# Nanobody variants against a Peptostreptococcus HicB-like antitoxin

The target was the HicB-like antitoxin of toxin-antitoxin system domain-containing protein from Peptostreptococcus.

Target sequence: MKKVFTYPIVAREVEKDWIIYIPDFEMFGGVTQAKRTRDIRKMAADYIEVAIKELHESCESIPKASKIKDVKRDDSTDYRMYVSVEIDL

Starting nanobody (VHH), numbered sequentially along the chain: DVQLVESGGGLVQPGGSLRLSCAASGFRVLLYIMGWFRQAPGKEREFIGTIAGGSSSTWYAVSEKGRFTISRDNSKNTLYLQMNSLRPEDTAVYYCARPAGYDPELGYAYWGQGTLVTVSS

Folding the sequences together gives this model.
């Protein structure tokens, strides 16, 4: 069954690379990275897909998505955005 | 009960290759950013590189560019460091590590005991 999942993420530039935080998944790691700005959404989507499939296979609850307004921005260089992914469960 | 156990170290000649393993338990390597580090005798611990959670995207310190490759096997919950074209200055104890929480900028809290790599004629 295909479902669309949408989560807020935080992207932070560090030394020419991007660290991507996925706060709703922090208890499972919730961090990935991208080498270029244009890859931020793709890398975040890849993480969310892998994490959801892993949780589903393990019969674990999939995290409820936060609203982007409730996601903390700890640094003025942090960029918040929604990322959507369609997953066949 | 997060545990990390490195293995695969040993004596190798200059120009040789080794693959180090980091067997993890208590968490899913697939979902965490993981790092490799090394410490030569009398020197500070040096960052080698990381692998992203959720994908095979890797990031390396400039000094290690092109010689070292980080990967993982999700079915074995194991992280790898492939080292090629080894030099005597690569002699060190090699460690894998995981951040305490999800933010690697707050530091790495879980470490293995290390595996010794000796590069010598």
């Amino acid at each position: 069954m295909k479902k669309v999942f949408t989560y807020p993420i935080v992207a932070r530039e560090v030394e020419k690379d991007w660290i991507i935080y996925i706060p709703d998944f922090e208890m499972f790691g919730g961090v990935t990275q991208a080498k270029r700005t244009r890859d931020i959404r793709k890398m975040a989507a890849d993480y969310i897909e892998v994490a959801i499939k892993e949780l589903h296979e393990s019969c674990e609850s999939i995290p409820k998505a936060s609203k982007i307004k409730d996601v903390k921005r700890d640094d003025s260089t942090d960029y918040r955005m929604y990322v959507s992914v369609e997953i066949d469960l | 009960d997060v545990q990390l156990v490195e293995s695969g170290g040993g004596l190798v000649q200059p120009g040789g290759s080794l693959r180090l393993s980091c067997a993890a338990s208590g968490f899913r390597v697939l979902l965490y950013i993981m790092g490799w580090f090394r410490q030569a005798p009398g020197k500070e611990r040096e960052f080698i590189g990381t692998i992203a959670g959720g994908s095979s995207s890797t990031w390396y310190a400039v000094s290690e560019k092109g010689r070292f490759t980080i990967s993982r096997d999700n079915s074995k919950n194991t992280l790898y460091l492939q080292m090629n074209s080894l030099r005597p200055e690569d002699t060190a104890v090699y460690y894998c590590a995981r951040p305490a929480g999800y933010d690697p900028e707050l530091g790495y809290a879980y470490w293995g005991q290390g595996t010794l790599v000796t590069v010598s004629s």

All complexes were modeled, and every binding outcome is a prediction rather than a measurement.

## 1. Arg28His

The mutation Arg28His, in the binder's CDR1, made binding far less likely than in the starting design, by the model. Arginine had rested against target Glu54 and formed salt bridges with it and Glu60. Histidine still lay against Glu54 and hydrogen-bonded to both glutamates, but the salt bridges were gone, as was the contact of binder Tyr102 with target Gly29. A mostly neutral ring was probably a poor substitute for a positive charge here.

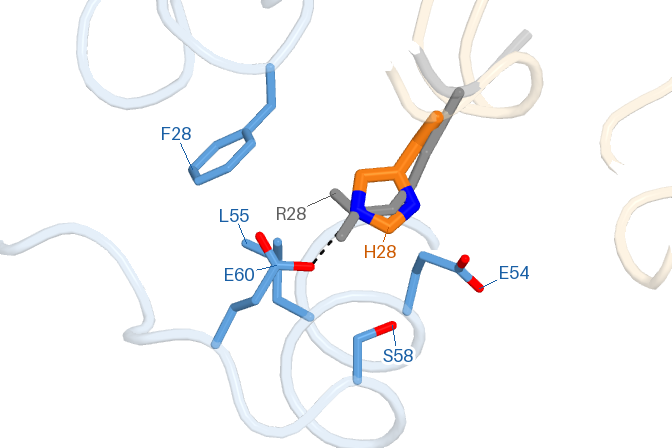
Arg28His, with the old side chain in gray, the new one in orange and target residues, including Glu54 and Glu60, in blue. In every panel, a dashed line is a polar contact in that particular model; the discussion ignores those that don't recur across predictions.

## 2. Arg28Pro

With Arg28Pro, the predicted chance of binding fell far below that of the starting design. Proline could not be placed reliably, so its contacts were unknown. It has no charge to offer target Glu54 and Glu60, and its ring may also have constrained the CDR1 backbone.

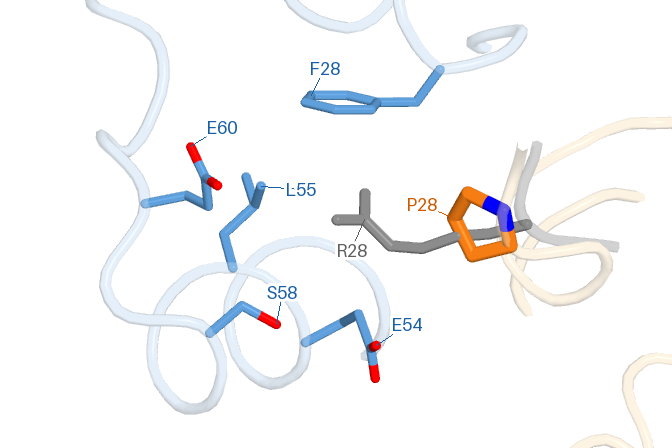
Arg28Pro, shown with target Glu54, Ser58 and Glu60.

## 3. Gly53Met

Gly53Met, in CDR2, gave a design that the model rated much less likely to bind than the start. The glycine backbone had hydrogen-bonded to target Thr32 and to the backbone of Val31, both in a strand. The variant's placement was uncertain, but such a close approach plausibly left no room for a side chain.

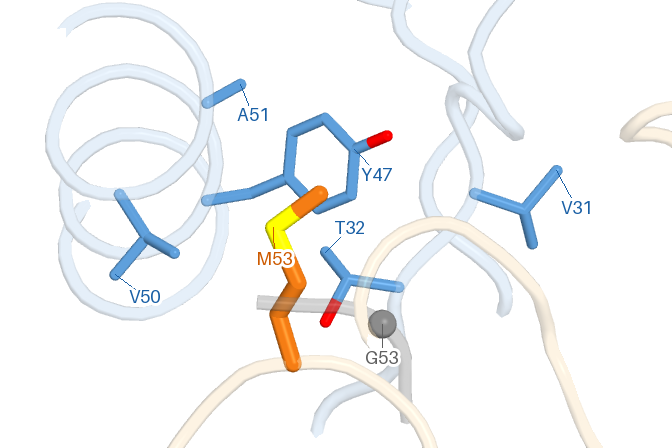
Gly53Met laid onto the earlier design's pose, with target Val31, Thr32 and Tyr47.

## 4. Leu30Ile

Leu30Ile, in CDR1, was more likely to bind by the model, and became the current lead. Leucine had touched Val50 on a target helix, whereas isoleucine reached both Val50 and Glu54. Binder Leu31 gained packing against target Tyr47, binder Ile33 met target Thr32, and framework Asn74 hydrogen-bonded to target Glu54, although binder Tyr102 left target Gly29. Branching nearer the backbone may have seated the loop better along the helix.

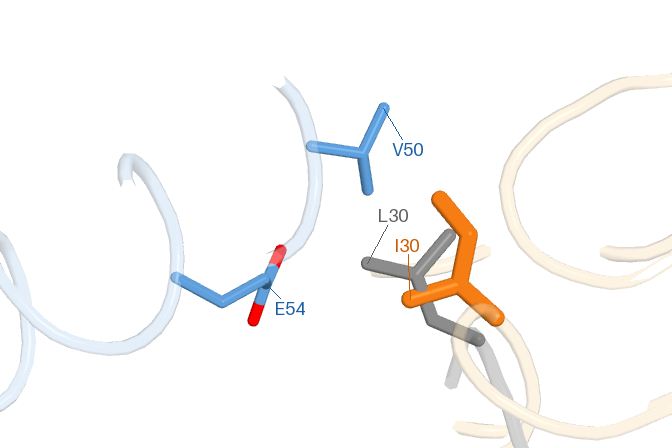
Leu30Ile beside target Val50 and Glu54.

## 5. Arg28Glu

Adding Arg28Glu to the current lead sharply reduced the modeled likelihood of binding. In the lead, arginine paired with target Glu54 and Glu60 and also hydrogen-bonded to Ser58. No dependable arrangement emerged for the variant. Repulsion between the new carboxylate and the two target glutamates is a reasonable explanation.

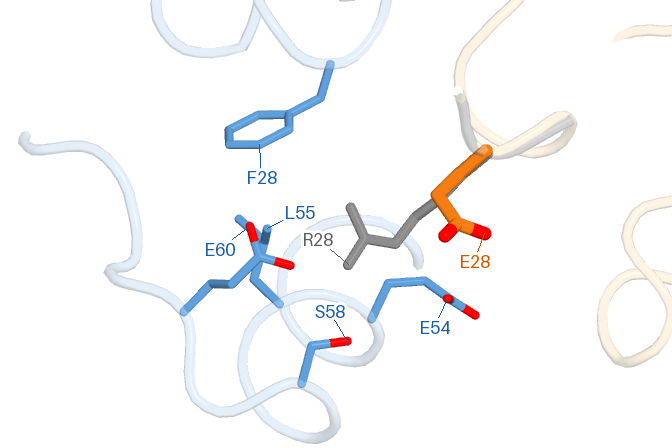
Arg28Glu superimposed on the earlier design's pose, with target Glu54, Ser58 and Glu60.

## 6. Ile33Met

The CDR1 mutation Ile33Met left predicted binding essentially unchanged and was not kept. Isoleucine had packed against target Val31 and Thr32, while methionine only grazed Val31 and Gln33. In CDR3, binder Asp103 lost its hydrogen bond to target Tyr21, and binder Glu105 its salt bridge to target Arg12. The even result suggested that these links were dispensable.

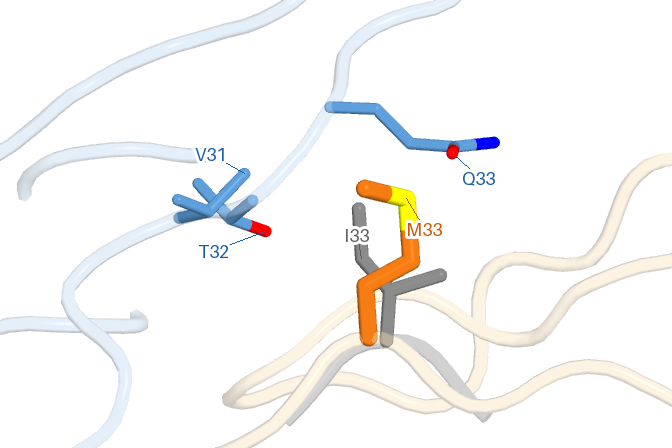
Ile33Met next to target Val31, Thr32 and Gln33.

## 7. Gly53Glu

By the model, Gly53Glu was far less likely to bind than the current lead. The lead's glycine made a backbone hydrogen bond to target Thr32; the glutamate's position remained unresolved. Since neutral methionine had fared similarly, added bulk seemed a more probable cause than charge alone.

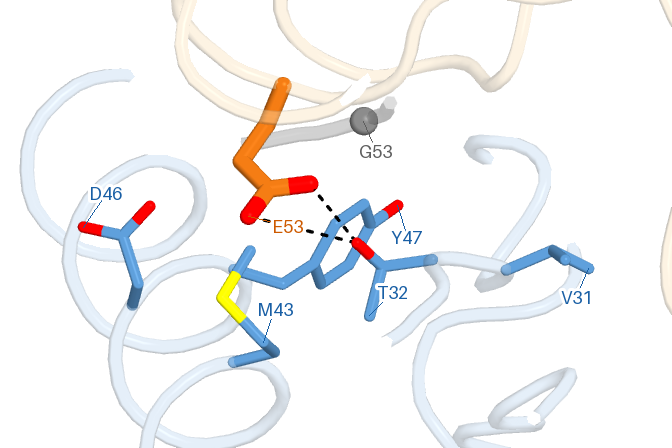
Gly53Glu, shown with target Val31, Thr32, Asp46 and Tyr47.

## 8. Leu31Lys

Predicted binding became much less likely with Leu31Lys in CDR1. Leucine had nestled among target Phe28, Tyr47, Val50 and Ala51, with its backbone hydrogen-bonded to Tyr47. The model gave no trustworthy position for lysine, whose charged tip would presumably be costly to bury in such nonpolar surroundings.

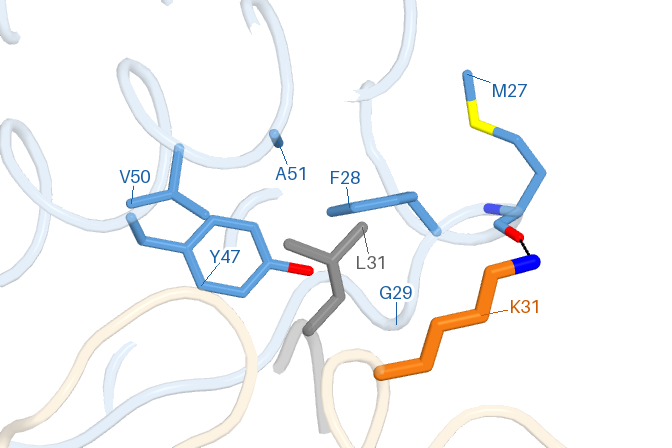
Leu31Lys with target Phe28, Tyr47, Val50 and Ala51.

## 9. Ile33Asn

The Ile33Asn design was about as likely to bind as the current lead, by the model, and isoleucine stayed. Asparagine preserved the contacts with target Val31 and Thr32 and added Gln33. Meanwhile binder Asp103, Pro104 and Glu105 lost their respective links to target Tyr21, Val31 and Arg12. Position 33 appeared to tolerate both polar and nonpolar side chains.

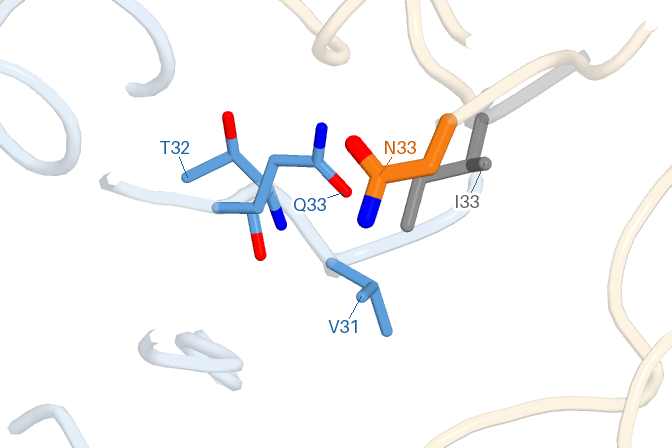
Ile33Asn alongside target Val31, Thr32 and Gln33.

## 10. Arg28Tyr + Leu31Ile

Together, Arg28Tyr + Leu31Ile lowered the predicted likelihood of binding steeply. Neither new residue could be located with confidence. The pair removed the charge facing target Glu54 and Glu60 and reshaped the side chain lying among target Phe28, Tyr47, Val50 and Ala51. This design alone could not separate the two effects.

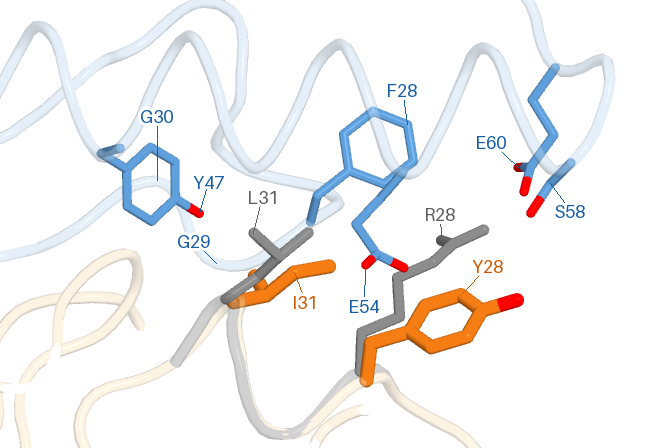
Arg28Tyr + Leu31Ile laid onto the earlier design's pose, with target Phe28, Tyr47, Glu54 and Glu60.

## 11. Arg28Leu

The model judged Arg28Leu far less likely to bind than the current lead. Leucine leaned on target Glu54 but offered neither arginine's salt bridges nor its hydrogen bond to target Ser58. Binder Ile30 and Asn74 also lost their hold on Glu54. Nonpolar contact apparently could not replace charge pairing at this acidic patch.

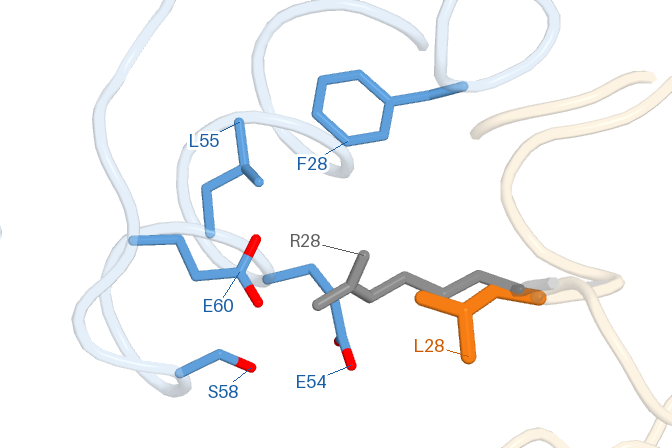
Arg28Leu with target Glu54, Ser58 and Glu60.

## 12. Leu31Ile

On its own, Leu31Ile made the nanobody much less likely to bind in the model. Where leucine had fitted against target Phe28, Tyr47, Val50 and Ala51, isoleucine had no well-defined placement. The two are equal in size and similarly hydrophobic, so the site probably depended on leucine's particular shape.

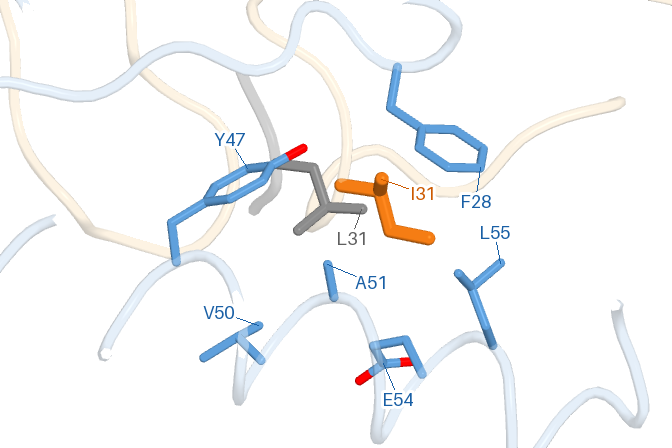
Leu31Ile, shown with target Phe28, Tyr47, Val50 and Ala51.

## 13. Gly54Ala

Gly54Ala, in CDR2, caused a large drop in the predicted chance of binding. Glycine had only brushed target Asp46, Tyr47 and Val50, and alanine pressed against the last two. Binder Tyr102 regained target Gly29, but binder Ile33 parted from target Thr32 and binder Asn74 lost its hydrogen bond to target Glu54. The added methyl group may have acted as a wedge, making local contact while shifting the wider interface.

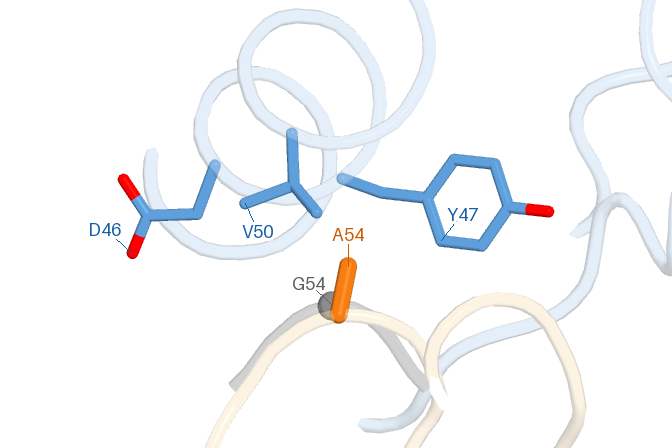
Gly54Ala beside target Asp46, Tyr47 and Val50.

## 14. Ser55Ile

A design carrying Ser55Ile in CDR2 was less likely to bind than the current lead, by the model. Serine had made glancing contact with target Met43. Isoleucine instead lay against target Asp46, and binder Pro104 lost contact with target Val31. Covering a carboxylate with a hydrocarbon group may have cost it favorable contact with water.

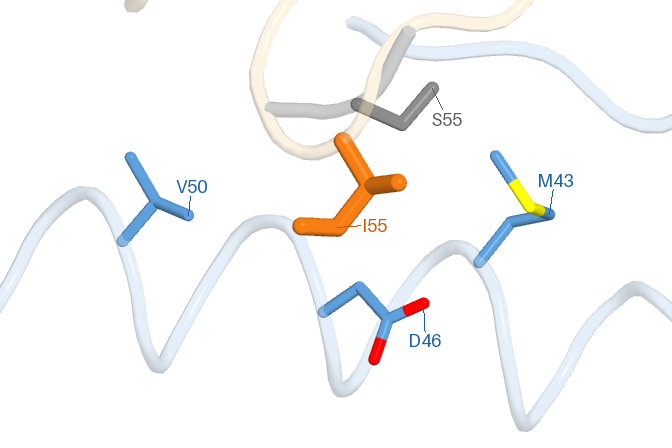
Ser55Ile near target Met43, Asp46 and Val50.

## 15. Arg28Asn

With Arg28Asn, modeled binding was far less likely than for the current lead. The short, neutral amide scarcely reached target Glu54 and reproduced none of arginine's bonds to Glu54, Ser58 or Glu60. Binder Ile30 also lost Glu54. A new contact between binder Glu105 and target Val14 evidently did not compensate.

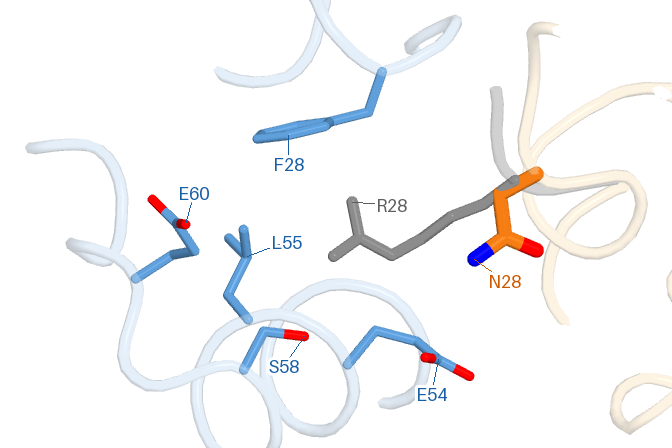
Arg28Asn, shown with target Glu54, Ser58 and Glu60.

## 16. Gly107Arg

Gly107Arg, in CDR3, raised the predicted likelihood of binding and joined Leu30Ile in the current lead. Neither glycine nor arginine touched the target consistently. Nearby, binder Pro104 moved from target Val31 to Arg12 and binder Leu106 met target Ile19, while binder Tyr102 lost target Glu26 and binder Asp103 lost its hydrogen bond to target Tyr21. The effect may have come through the loop's shape, though these exchanges did not clearly explain the gain.

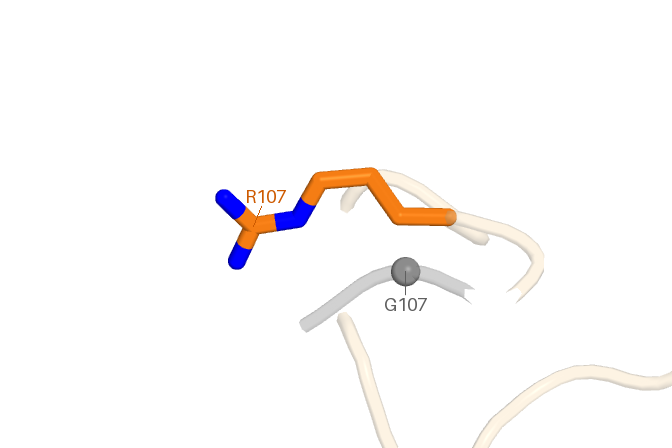
Gly107Arg, with no target residue close enough to be drawn.

## 17. Gly54Ile

Relative to the current lead, Gly54Ile was predicted to be far less likely to bind. Glycine had skimmed target Asp46, Tyr47 and Val50, and the model could not settle on a position for isoleucine. Taken with the alanine result, this suggested that CDR2 needed either the small size of glycine or its backbone freedom here.

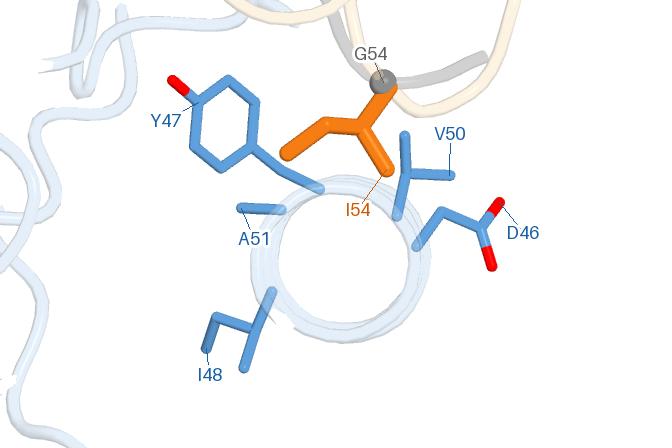
Gly54Ile overlaid on the earlier design's pose, with target Asp46, Tyr47 and Val50.

## 18. Leu31Asn + Leu106Phe

The combination Leu31Asn + Leu106Phe, spanning CDR1 and CDR3, was much less likely to bind by the model. Binder Leu31 had occupied the patch around target Tyr47, and binder Leu106 had rested on target Ile19; the contacts of both replacements were uncertain. Losing Leu31 could have been enough, given the earlier mutations there, but the effect of Leu106Phe was not isolated.

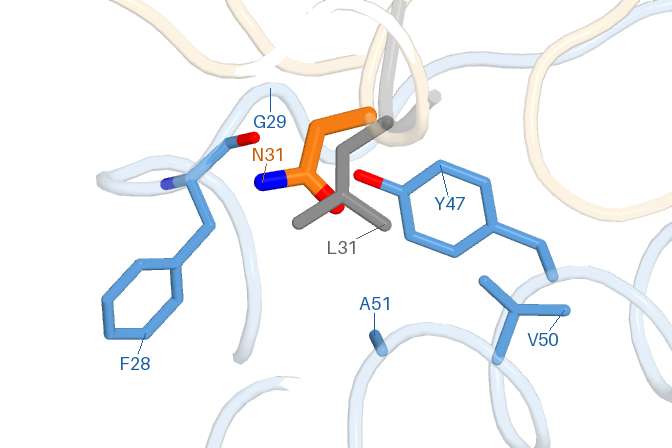
Leu31Asn laid onto the earlier design's pose, with target Phe28, Tyr47, Val50 and Ala51.

## 19. Tyr32His + Ser56Asp

Tyr32His + Ser56Asp made binding more likely in the model, and both mutations were carried forward. In CDR1, tyrosine had packed against target Phe28 and Gly29 and hydrogen-bonded to the Gly29 backbone. Histidine stayed against Gly29 but bonded to the backbone of Phe28. Position 56, in CDR2, had no lasting target contact before or after. Binder Tyr102 recovered target Glu26, and the backbone of binder Asp103 hydrogen-bonded to target Tyr21. Neither mutation was tried alone, so the gain could only be assigned to the pair.

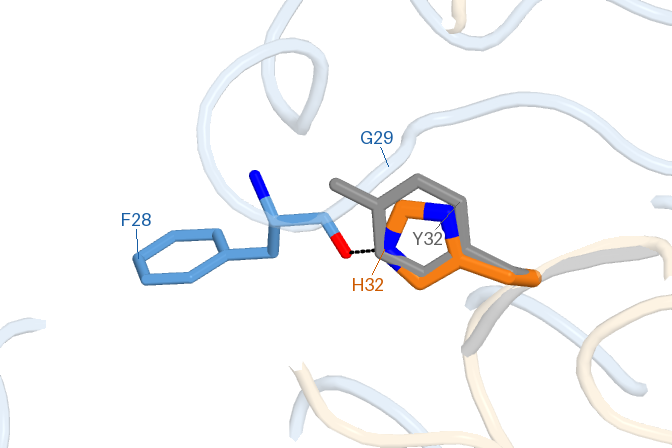
Tyr32His beside target Phe28 and Gly29.

## The final design and what the target favors

The best design was Leu30Ile + Tyr32His + Ser56Asp + Gly107Arg. By the model it was far more likely to bind than the start, and its interface was predicted with confidence.

Final sequence: DVQLVESGGGLVQPGGSLRLSCAASGFRVILHIMGWFRQAPGKEREFIGTIAGGSDSTWYAVSEKGRFTISRDNSKNTLYLQMNSLRPEDTAVYYCARPAGYDPELRYAYWGQGTLVTVSS

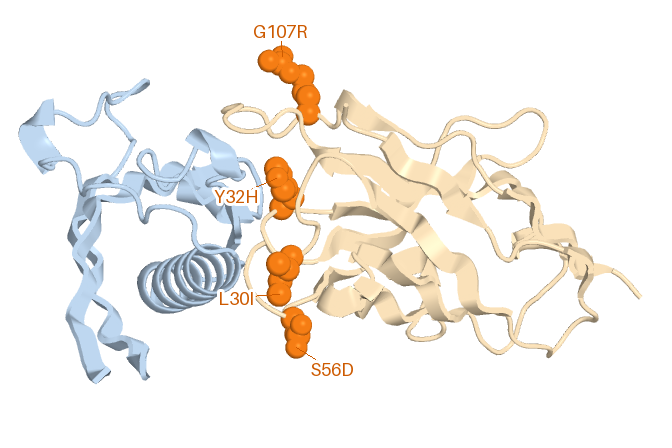
The whole final complex, with the target in pale blue, the binder in pale orange and the side chains that differ from the start as orange spheres.

The predictions favored a CDR1 matched to the target in both charge and shape. That meant arginine at binder position 28 for target Glu54 and Glu60, isoleucine at 30 against Val50 and Glu54, and leucine at 31 against Tyr47, Val50 and Ala51. Histidine at 32, bonded to the target backbone, was favored in company with aspartate at 56, while position 33 was permissive.

In CDR2, the model preferred glycine at 53 and 54, where the loop ran close to a target strand and helix. In CDR3, it favored arginine at 107, apparently indirectly. The final contacts of that loop came from binder Tyr102, Asp103 and Leu106, on the surface formed by target Ile19, Tyr21 and Glu26. Binder Thr50, Trp59 and Asn74 also met the target but were never varied.

The predictions argued against removing the charge at 28, replacing Leu31 even with its isomer, adding side chains at 53 or 54, and placing a bulky nonpolar group at 55 beside target Asp46.